# Fitting a minibinder to a globin

A tryptophan, set in a helix, is the most distinctive residue of this site on the target, a globin. The site also includes other hydrophobic helical residues and an arginine-rich loop. The binder is a 68-residue minibinder with three helices.

Target sequence: MAMLYDEVGGSEFFVRLVDCFYEGVVQDIVLWPLYPDHDDLAGARERLTLFLIQYWGGPTTYSDERGHPRLRQRHFPFAIGELERDRWMLHMQAAVDECATDPNIHAQLTEYMTNAAQHMINR

Starting binder: SDEDKTAEELVEEMEELVDEIMAKAKKKGPKAAKKYGALPLLLVMIEDFSEKVQRKYLKKLRKIAESL

Predicted starting complex, target first:
């Protein structure tokens, strides 16, 4: 049984997917303020990319590097409500639409991201 | 108290709760397992947000675990 990682052609797919997602996020006046370090998004991009690679059957770099996690300090006191959830899903859906042309891959990714979004509200 | 926890302690407790939730959900059946299957992705996103946001998610995860 092929893993989705192999079906999409490996790591490059997820790099592109995450790049598309964050292209939307950095322009979004609702989501962008949730990110305390606007000058260094590279860490956030890398973590999400490595997580998705590992989750879908690729290399375990995400877990290997988390054995030595950096401390992260965040200073923005934001609640995440329906607006933030919807904007997150908007940009993630746009990235999936752009990157996943195969309907089966598109459906699997959409379902996974929708599931994550359903739990995003923290109030 | 959650306000006394370091960032590492907050993430560690949330990871443990997600593992607990997913294990309980799997035991309940495929509907519950599917409902909570993307919680690890949620954690990846939350780690980039503020500690105040993280503490709110910690409370939410405890409630989910208790309900299962």
């Amino acid at each position: 049984m092929a893993m989705l990682y192999d079906e999409v052609g490996g790591s490059e797919f997820f790099v592109r997917l995450v790049d598309c997602f964050y292209e939307g996020v950095v322009q979004d006046i609702v989501l962008w303020p949730l990110y305390p370090d606007h000058d260094d998004l590279a860490g956030a991009r890398e973590r999400l990319t490595l997580f998705l690679i590992q989750y879908w059957g690729g290399p375990t770099t995400y877990s290997d590097e988390r054995g030595h996690p950096r401390l992260r300090q965040r200073h923005f006191p934001f609640a995440i409500g329906e607006l933030e959830r919807d904007r997150w899903m908007l940009h993630m859906q746009a990235a999936v639409d752009e990157c996943a042309t195969d309907p089966n891959i598109h459906a699997q990714l959409t379902e996974y991201m929708t599931n994550a979004a359903q739990h995003m509200i923290n109030r | 108290s959650d306000e006394d926890k370091t960032a590492e302690e907050l993430v560690e407790e949330m990871e443990e709760l997600v593992d607990e939730i997913m294990a309980k959900a799997k035991k309940k059946g495929p509907k519950a397992a599917k409902k909570y299957g993307a919680l690890p992705l949620l954690l990846v996103m939350i780690e980039d947000f503020s500690e105040k946001v993280q503490r709110k998610y910690l409370k939410k995860l405890r409630k989910i675990a208790e309900s299962l």

Every structure and outcome here is computed, with nothing measured in a laboratory. Substituted residues always belong to the binder, and the partners they contact belong to the target. Each variant is built from the running best and compared with it, and its substitutions carry forward only if it becomes the new running best.

## Variant 1

Glu51 to Leu and Lys52 to Ser alter helix 3 of the starting binder, which cannot be reliably placed on the target. Is this a gain or a loss for binding?

Prediction: Seemingly a gain, giving a new running best. Leu51 brushes Arg72 and Gln73, while Ser52 grazes Phe76, Pro77 and Phe78. Such light contacts do not explain the improvement.

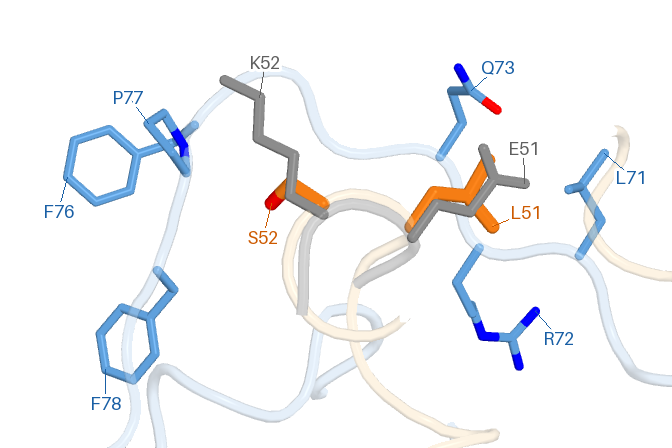
Glu51 to Leu and Lys52 to Ser near target Arg72, Gln73 and Phe78, with old side chains gray, new ones orange and target residues blue. These views use one predicted model apiece and draw its polar contacts as dashes; the text goes by what most predictions agree on, which may be fewer bonds.

## Variant 2

Leu42 to Ala shortens a helix 2 residue lying against His119 and Met120. Phe49 to Met changes a loop residue touching target Leu34, Tyr35 and Ile80, and Lys56 to Glu reverses a helix 3 charge against Asn122. Is this predicted to be the better binder?

Prediction: Yes, predicted better, and all three carry forward. Ala42 and Met49 keep those partners, while Glu56 only skims Asn122. Binder Leu41, Met45 and Val53 gain packing as Val44 and Tyr57 lose some, so reduced bulk may let the binder settle differently.

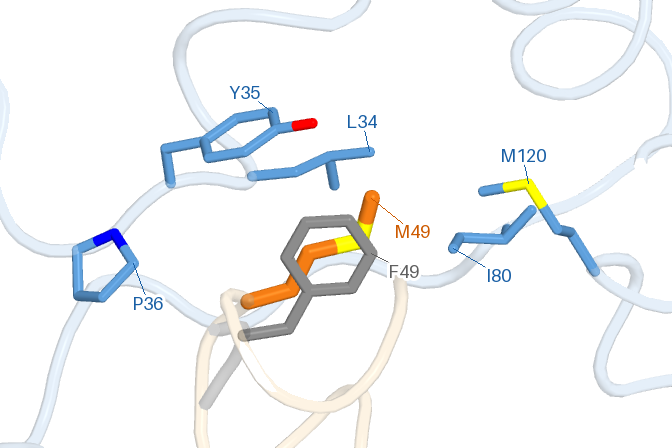
Phe49 to Met beside target Leu34, Tyr35 and Ile80.

## Variant 3

Binder Ala42 meets His119 and Met120, and Val53 in helix 3 meets Phe78 and Ile80. Asp48 in helix 2 touches Ala44 and forms salt bridges with Arg47 and Arg72. How would Ala42 to Ile, Asp48 to Gly and Val53 to Gly change the interaction?

Prediction: It is expected to weaken greatly. Ile42 adds Ala116, but the glycines make only faint contacts. Lost salt bridges, lost packing and more flexible helices could all contribute.

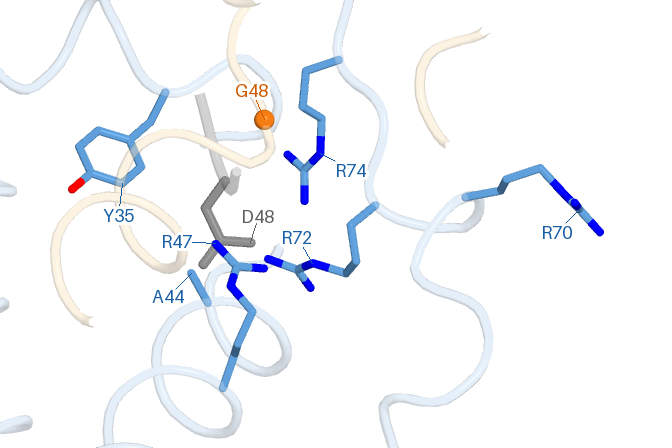
Asp48 to Gly near target Ala44, Arg47 and Arg72.

## Variant 4

In helix 2, Ala38 rests against Tyr112, Asn115 and Ala116, and Met45 sits among Phe21, Leu48, Trp88 and Met120. Glu47 makes a backbone hydrogen bond to Arg72. Are Ala38 to Tyr, Met45 to Glu and Glu47 to Gln together a gain or a loss?

Prediction: Seemingly neither; a wash. Tyr38 keeps the packing but loses a backbone bond to Asn115. Glu45 hydrogen-bonds to target Tyr22, Tyr35 and Trp88, and Gln47 to Tyr62. These bonds may offset the cost of burying a charge.

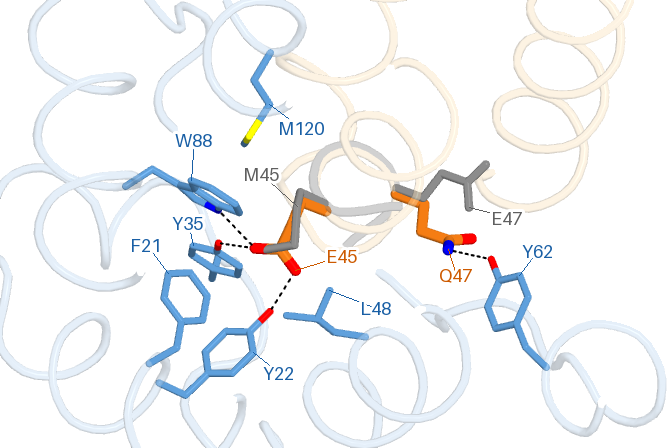
Met45 to Glu and Glu47 to Gln with target Tyr22, Tyr35, Tyr62 and Trp88.

## Variant 5

In helix 1, Ala7 grazes Arg70 and Arg72, and Glu15 forms a salt bridge with Arg66. Met49 contacts target Leu34, Tyr35 and Ile80. Do Ala7 to Glu, Glu15 to Trp and Met49 to Val make a better binder?

Prediction: No, predicted worse. Glu7 meets Arg70 and Trp15 lies against Tyr62 and Arg66, but the salt bridge goes and Val49 retains only Leu34. Valine probably lacks the reach this position needs.

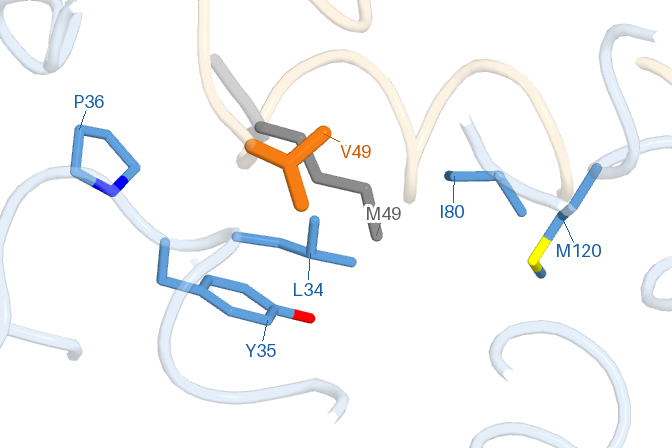
Met49 to Val beside target Leu34, Tyr35 and Ile80.

## Variant 6

Binder Val44, in helix 2, touches target Phe51. Binder Glu47 bonds to Arg72, and Leu51 leans on that same arginine. How would Val44 to Leu, Glu47 to Leu and Leu51 to Ile change the interaction?

Prediction: It likely wouldn't change. Leu44 adds target Arg47, Leu48 and Tyr62, and Leu47 meets Arg70, but the Arg72 bond goes and Ile51 makes only glancing contact. Gains and losses may cancel.

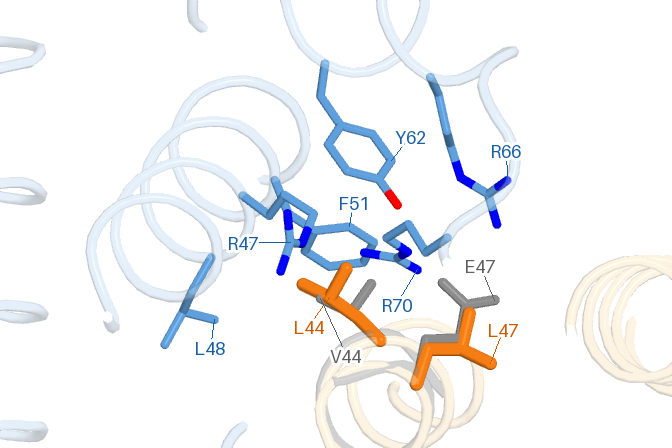
Val44 to Leu and Glu47 to Leu near target Phe51, Tyr62 and Arg70.

## Variant 7

Ala7 to Val alone enlarges a residue at the fringe of Arg70 and Arg72. Is it a gain or a loss, in your view?

Prediction: Seemingly neither. Val7 just brushes Arg70, probably too lightly to matter.

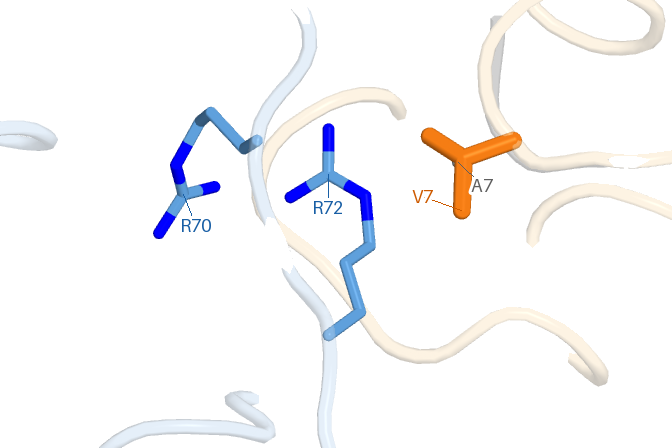
Ala7 to Val near target Arg70 and Arg72.

## Variant 8

Ala38 to His changes the residue facing Tyr112, Asn115 and Ala116, while Met45 to Ile changes the one in the Trp88 pocket. Is this predicted to be the better binder?

Prediction: No, predicted far worse. The binder no longer has a dependable placement, so there are no contacts to interpret. Isoleucine's branching may fit the pocket poorly, and bulk at 38 is an incomplete explanation because variant 4 tolerates tyrosine.

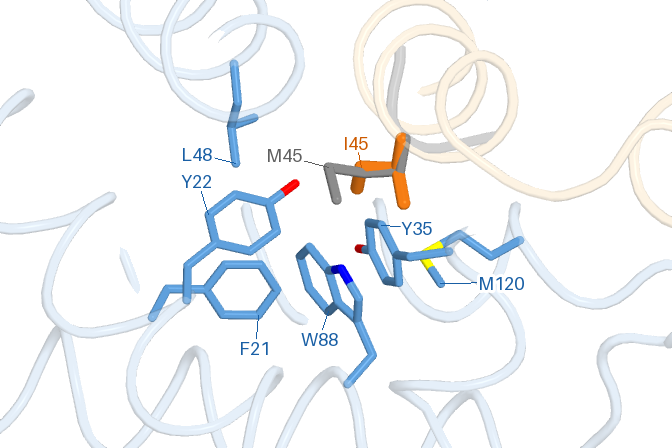
Met45 to Ile with target Phe21, Leu48, Trp88 and Met120.

## Variant 9

Binder Lys35, in helix 2, makes backbone hydrogen bonds to Asn115 and His119. Ala42 touches His119 and Met120, and loop residue Ser50 pairs backbones with Leu34. How would Lys35 to Met, Ala42 to Gly and Ser50 to Phe change the interaction?

Prediction: Modelled binding weakens greatly. The backbone bonds persist and Phe50 spreads over Leu34, Pro36, Phe76 and their neighbours, but Gly42 scarcely reaches Met120. Glycine may loosen the helix, or phenylalanine may strain the loop.

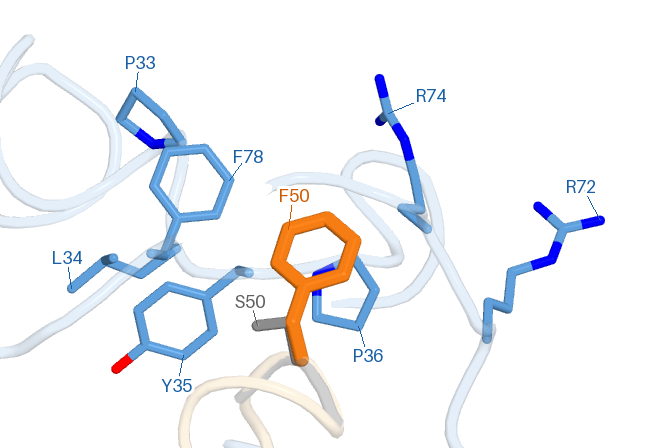
Ser50 to Phe near target Leu34, Pro36 and Arg74.

## Variant 10

Binder Leu41, in helix 2, nestles among target Phe51, Leu52, Tyr112, Met113 and Ala116. Tyr57 in helix 3 touches His119, Met120 and Asn122 and bonds to the His119 backbone, while Ala7 skims Arg70 and Arg72. Are Ala7 to Val, Leu41 to Phe and Tyr57 to Met a gain or a loss?

Prediction: Seemingly a loss. Val7 meets Leu71 and Phe41 adds Leu48 and Trp88, but Met57 keeps only Met120. Since Val7 alone is neutral, crowding at 41 or the missing tyrosine contacts are likelier causes.

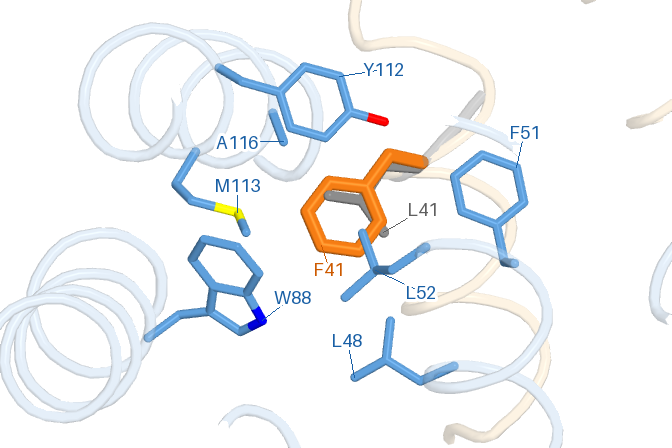
Leu41 to Phe among target Phe51, Leu52, Trp88 and Tyr112.

## Variant 11

Glu47 to Gln removes the charge from a residue with a backbone bond to Arg72. Is this variant predicted to bind better?

Prediction: Yes, predicted better, and it becomes the running best. Gln47 hydrogen-bonds to Tyr62, binder Val44 and Leu51 gain packing, and Ser52 bonds to the Phe78 backbone. A neutral amide may seat better here, despite the nearby arginines.

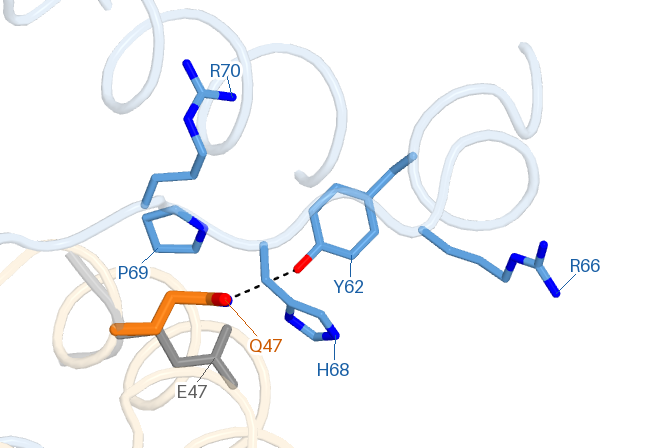
Glu47 to Gln near target Tyr62, Arg66 and Arg70.

## Variant 12

Binder Lys35 makes backbone bonds to Asn115 and His119, while Lys63 in helix 3 has no lasting partner. How would Lys35 to Tyr and Lys63 to Arg change the interaction?

Prediction: It is expected to strengthen, and both carry forward. The new tyrosine lies across Asn115, Gln118 and His119, keeping the His119 bond, and Arg63 grazes Asn122 and Arg123. The ring's packing plausibly outweighs the loss of backbone bonds to Asn115.

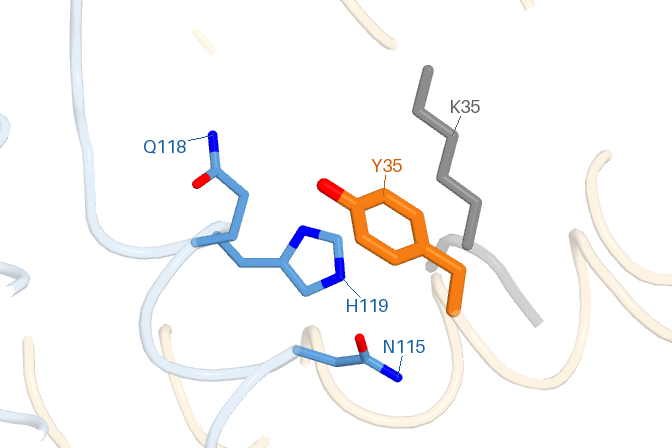
Lys35 to Tyr beside target Asn115, Gln118 and His119.

## Variant 13

Binder Ala38 faces Tyr112, Asn115 and Ala116, and Met49 touches Leu34 and Ile80. Would you call Ala38 to Asp with Met49 to Gln a gain or a loss?

Prediction: Seemingly a large loss, leaving the binder's position uncertain. Both put polar groups against largely nonpolar surfaces, where shedding water is probably costly.

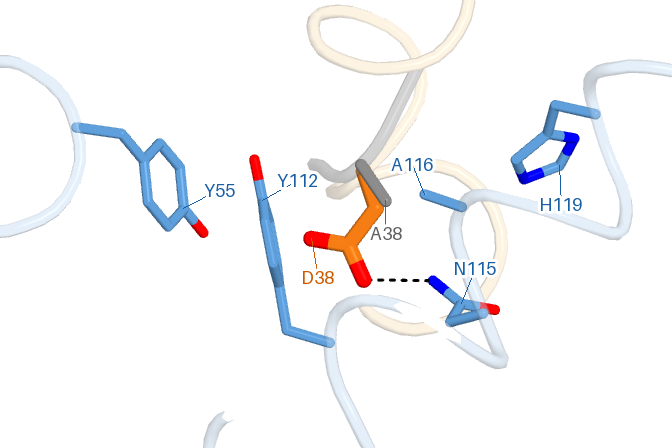
Ala38 to Asp with target Tyr112, Asn115 and Ala116.

## Variant 14

Binder Glu15 pairs with the charge of Arg66, and Glu56 lightly contacts Asn122. Do Glu15 to Leu and Glu56 to Gln make a better binder?

Prediction: No, predicted worse. Leu15 rests on Arg66, and Gln56 hydrogen-bonds to Asn122. The new bond may not repay the lost salt bridge, a reading consistent with variant 5.

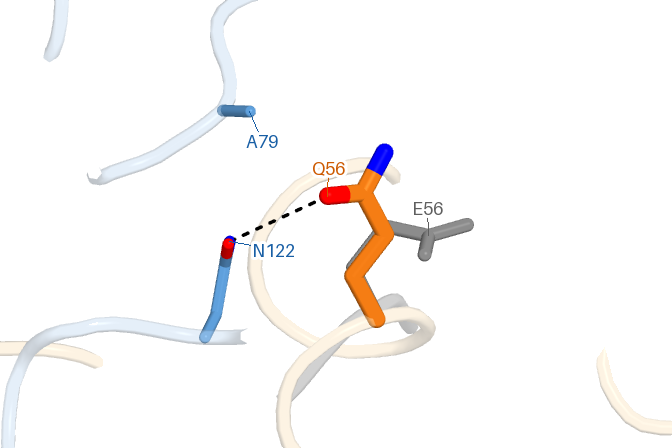
Glu56 to Gln near target Ala79 and Asn122.

## Variant 15

Binder Tyr35 covers Asn115, Gln118 and His119. Glu56 skims Asn122, and Arg63 skims Asn122 and Arg123. How would Tyr35 to Ile, Glu56 to Lys and Arg63 to Lys change the interaction?

Prediction: Computed binding weakens greatly. Ile35 keeps only the backbone bond to His119, Lys56 meets Ala79 and Asn122, and Lys63 has no stable contact. Losing the ring may hurt, as may adding positive charge near an arginine-rich site.

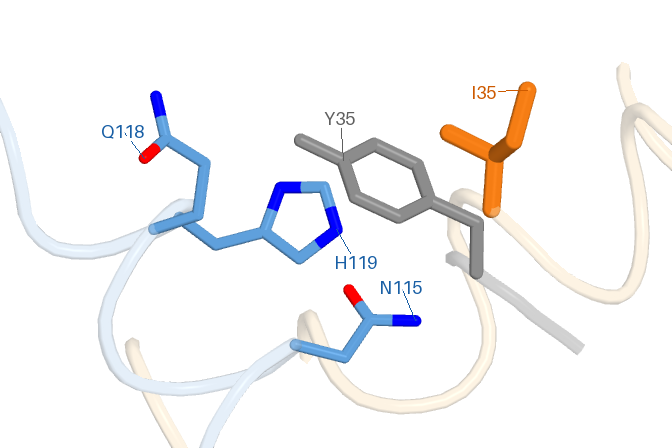
Binder Tyr35 to Ile beside target Asn115, Gln118 and His119.

## Variant 16

Binder Ala42 touches His119 and Met120, Met45 occupies the Trp88 pocket, and Val53 meets Phe78 and Ile80. Are Ala42 to Leu, Met45 to Glu and Val53 to Phe a gain or a loss?

Prediction: Seemingly a large loss. Leu42 keeps its partners, and Phe53 trades Phe78 for Asn122. Glu45 bonds to target Tyr35 and Trp88 but gives up Phe21, Leu48 and Met120. Variant 4 tolerates Glu45 in different company, so added bulk at 42 and 53 may contribute.

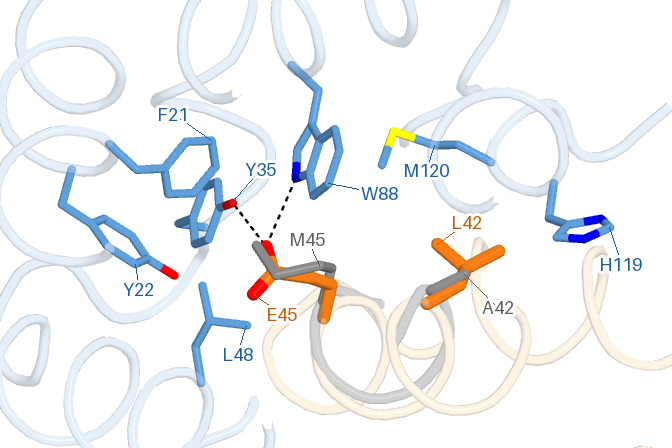
Met45 to Glu and Ala42 to Leu with target Tyr35, Trp88, His119 and Met120.

## Variant 17

Binder Leu39, in helix 2, leans on His119, and Ser52 brushes Pro77 and Phe78. Do Leu39 to Asn and Ser52 to Met give the better binder?

Prediction: No, predicted far worse. Asn39 contacts Ala116 and His119, and Met52 contacts His75 and Phe78. Binder Lys34 loses its salt bridge to Glu111, and binder Tyr35 loses its Asn115 packing and His119 bond, suggesting that this end of helix 2 is disturbed.

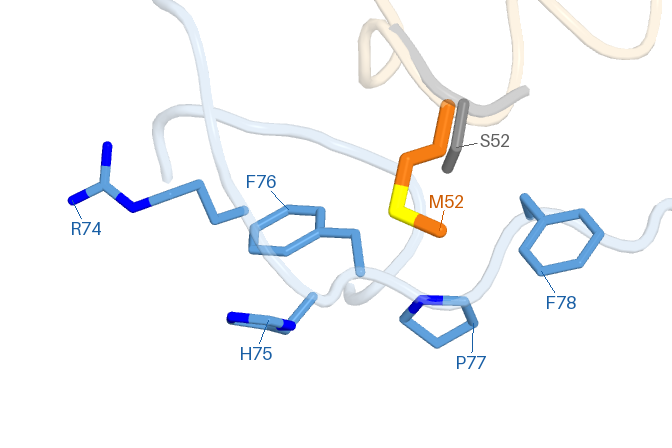
Ser52 to Met near target His75, Pro77 and Phe78.

## Variant 18

Binder Ala7 now touches Leu71, Lys34 in helix 2 pairs with Glu111, and Arg55 in helix 3 has no persistent partner. How would Ala7 to Thr, Lys34 to Arg and Arg55 to Glu change the interaction?

Prediction: It is expected to strengthen, and all three are kept. Thr7 skims Pro69 through Arg72, Arg34 preserves the Glu111 salt bridge, and Glu55 forms one with Arg74. Binder Leu51 also pairs backbones with Gln73. The charge reversal is a plausible cause, though it is not tested alone.

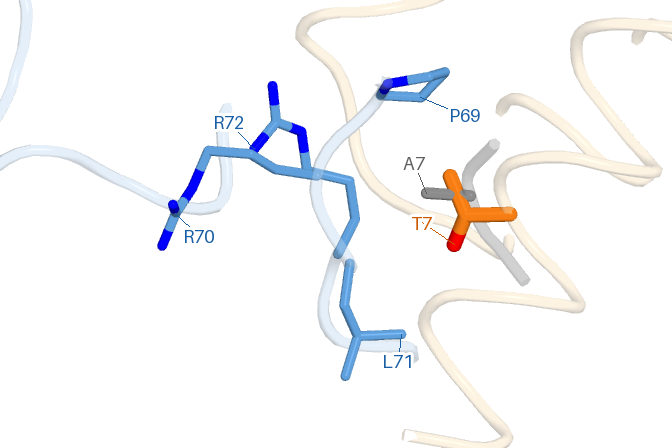
Ala7 to Thr near target Pro69, Arg70, Leu71 and Arg72.

## What this target wants

Variant 18 is the overall best, predicted to bind far better than the start. It accumulates the substitutions of variants 1, 2, 11, 12 and 18.

Final binder: SDEDKTTEELVEEMEELVDEIMAKAKKKGPKAARYYGALPLALVMIQDMSLSVQEEYLKKLRRIAESL

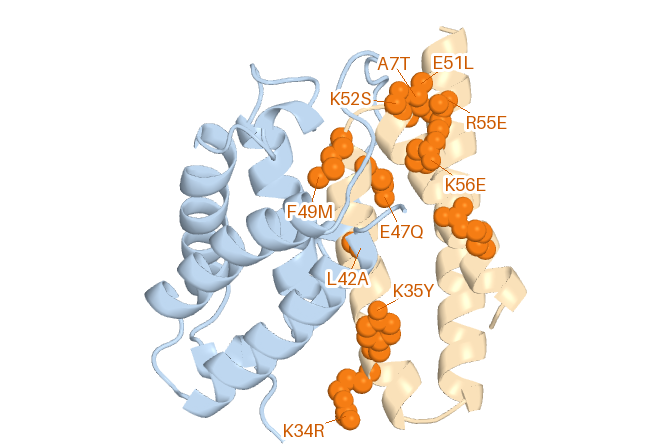
The final complex, with the target pale blue, the binder pale orange and side chains that differ from the start as orange spheres.

The predictions favor a nonpolar face on binder helix 2, with Leu41 against target Phe51 and Tyr112, Met45 reaching Trp88, Leu39 on His119, and alanines at 38 and 42. Binder Met49 and Val53 extend that surface to Ile80, while tyrosines at 35 and 57 pack and hydrogen-bond at His119.

Around this core they favor complementary charges: binder Glu15, Asp48 and Glu55 facing target arginines, and a basic residue at 34 facing Glu111. Glutamine at 47 is the only improvement isolated on its own, although in the final model it bonds to Arg72 rather than Tyr62.

The predictions disfavor variants that put glycine in the interface helices, enlarge position 42, make 49 short or polar, or remove those tyrosines or salt bridges. These warnings come from combined substitutions, so individual blame is uncertain. Extra contacts alone are a poor guide, since several bulkier side chains touch more of the target in variants predicted to bind worse.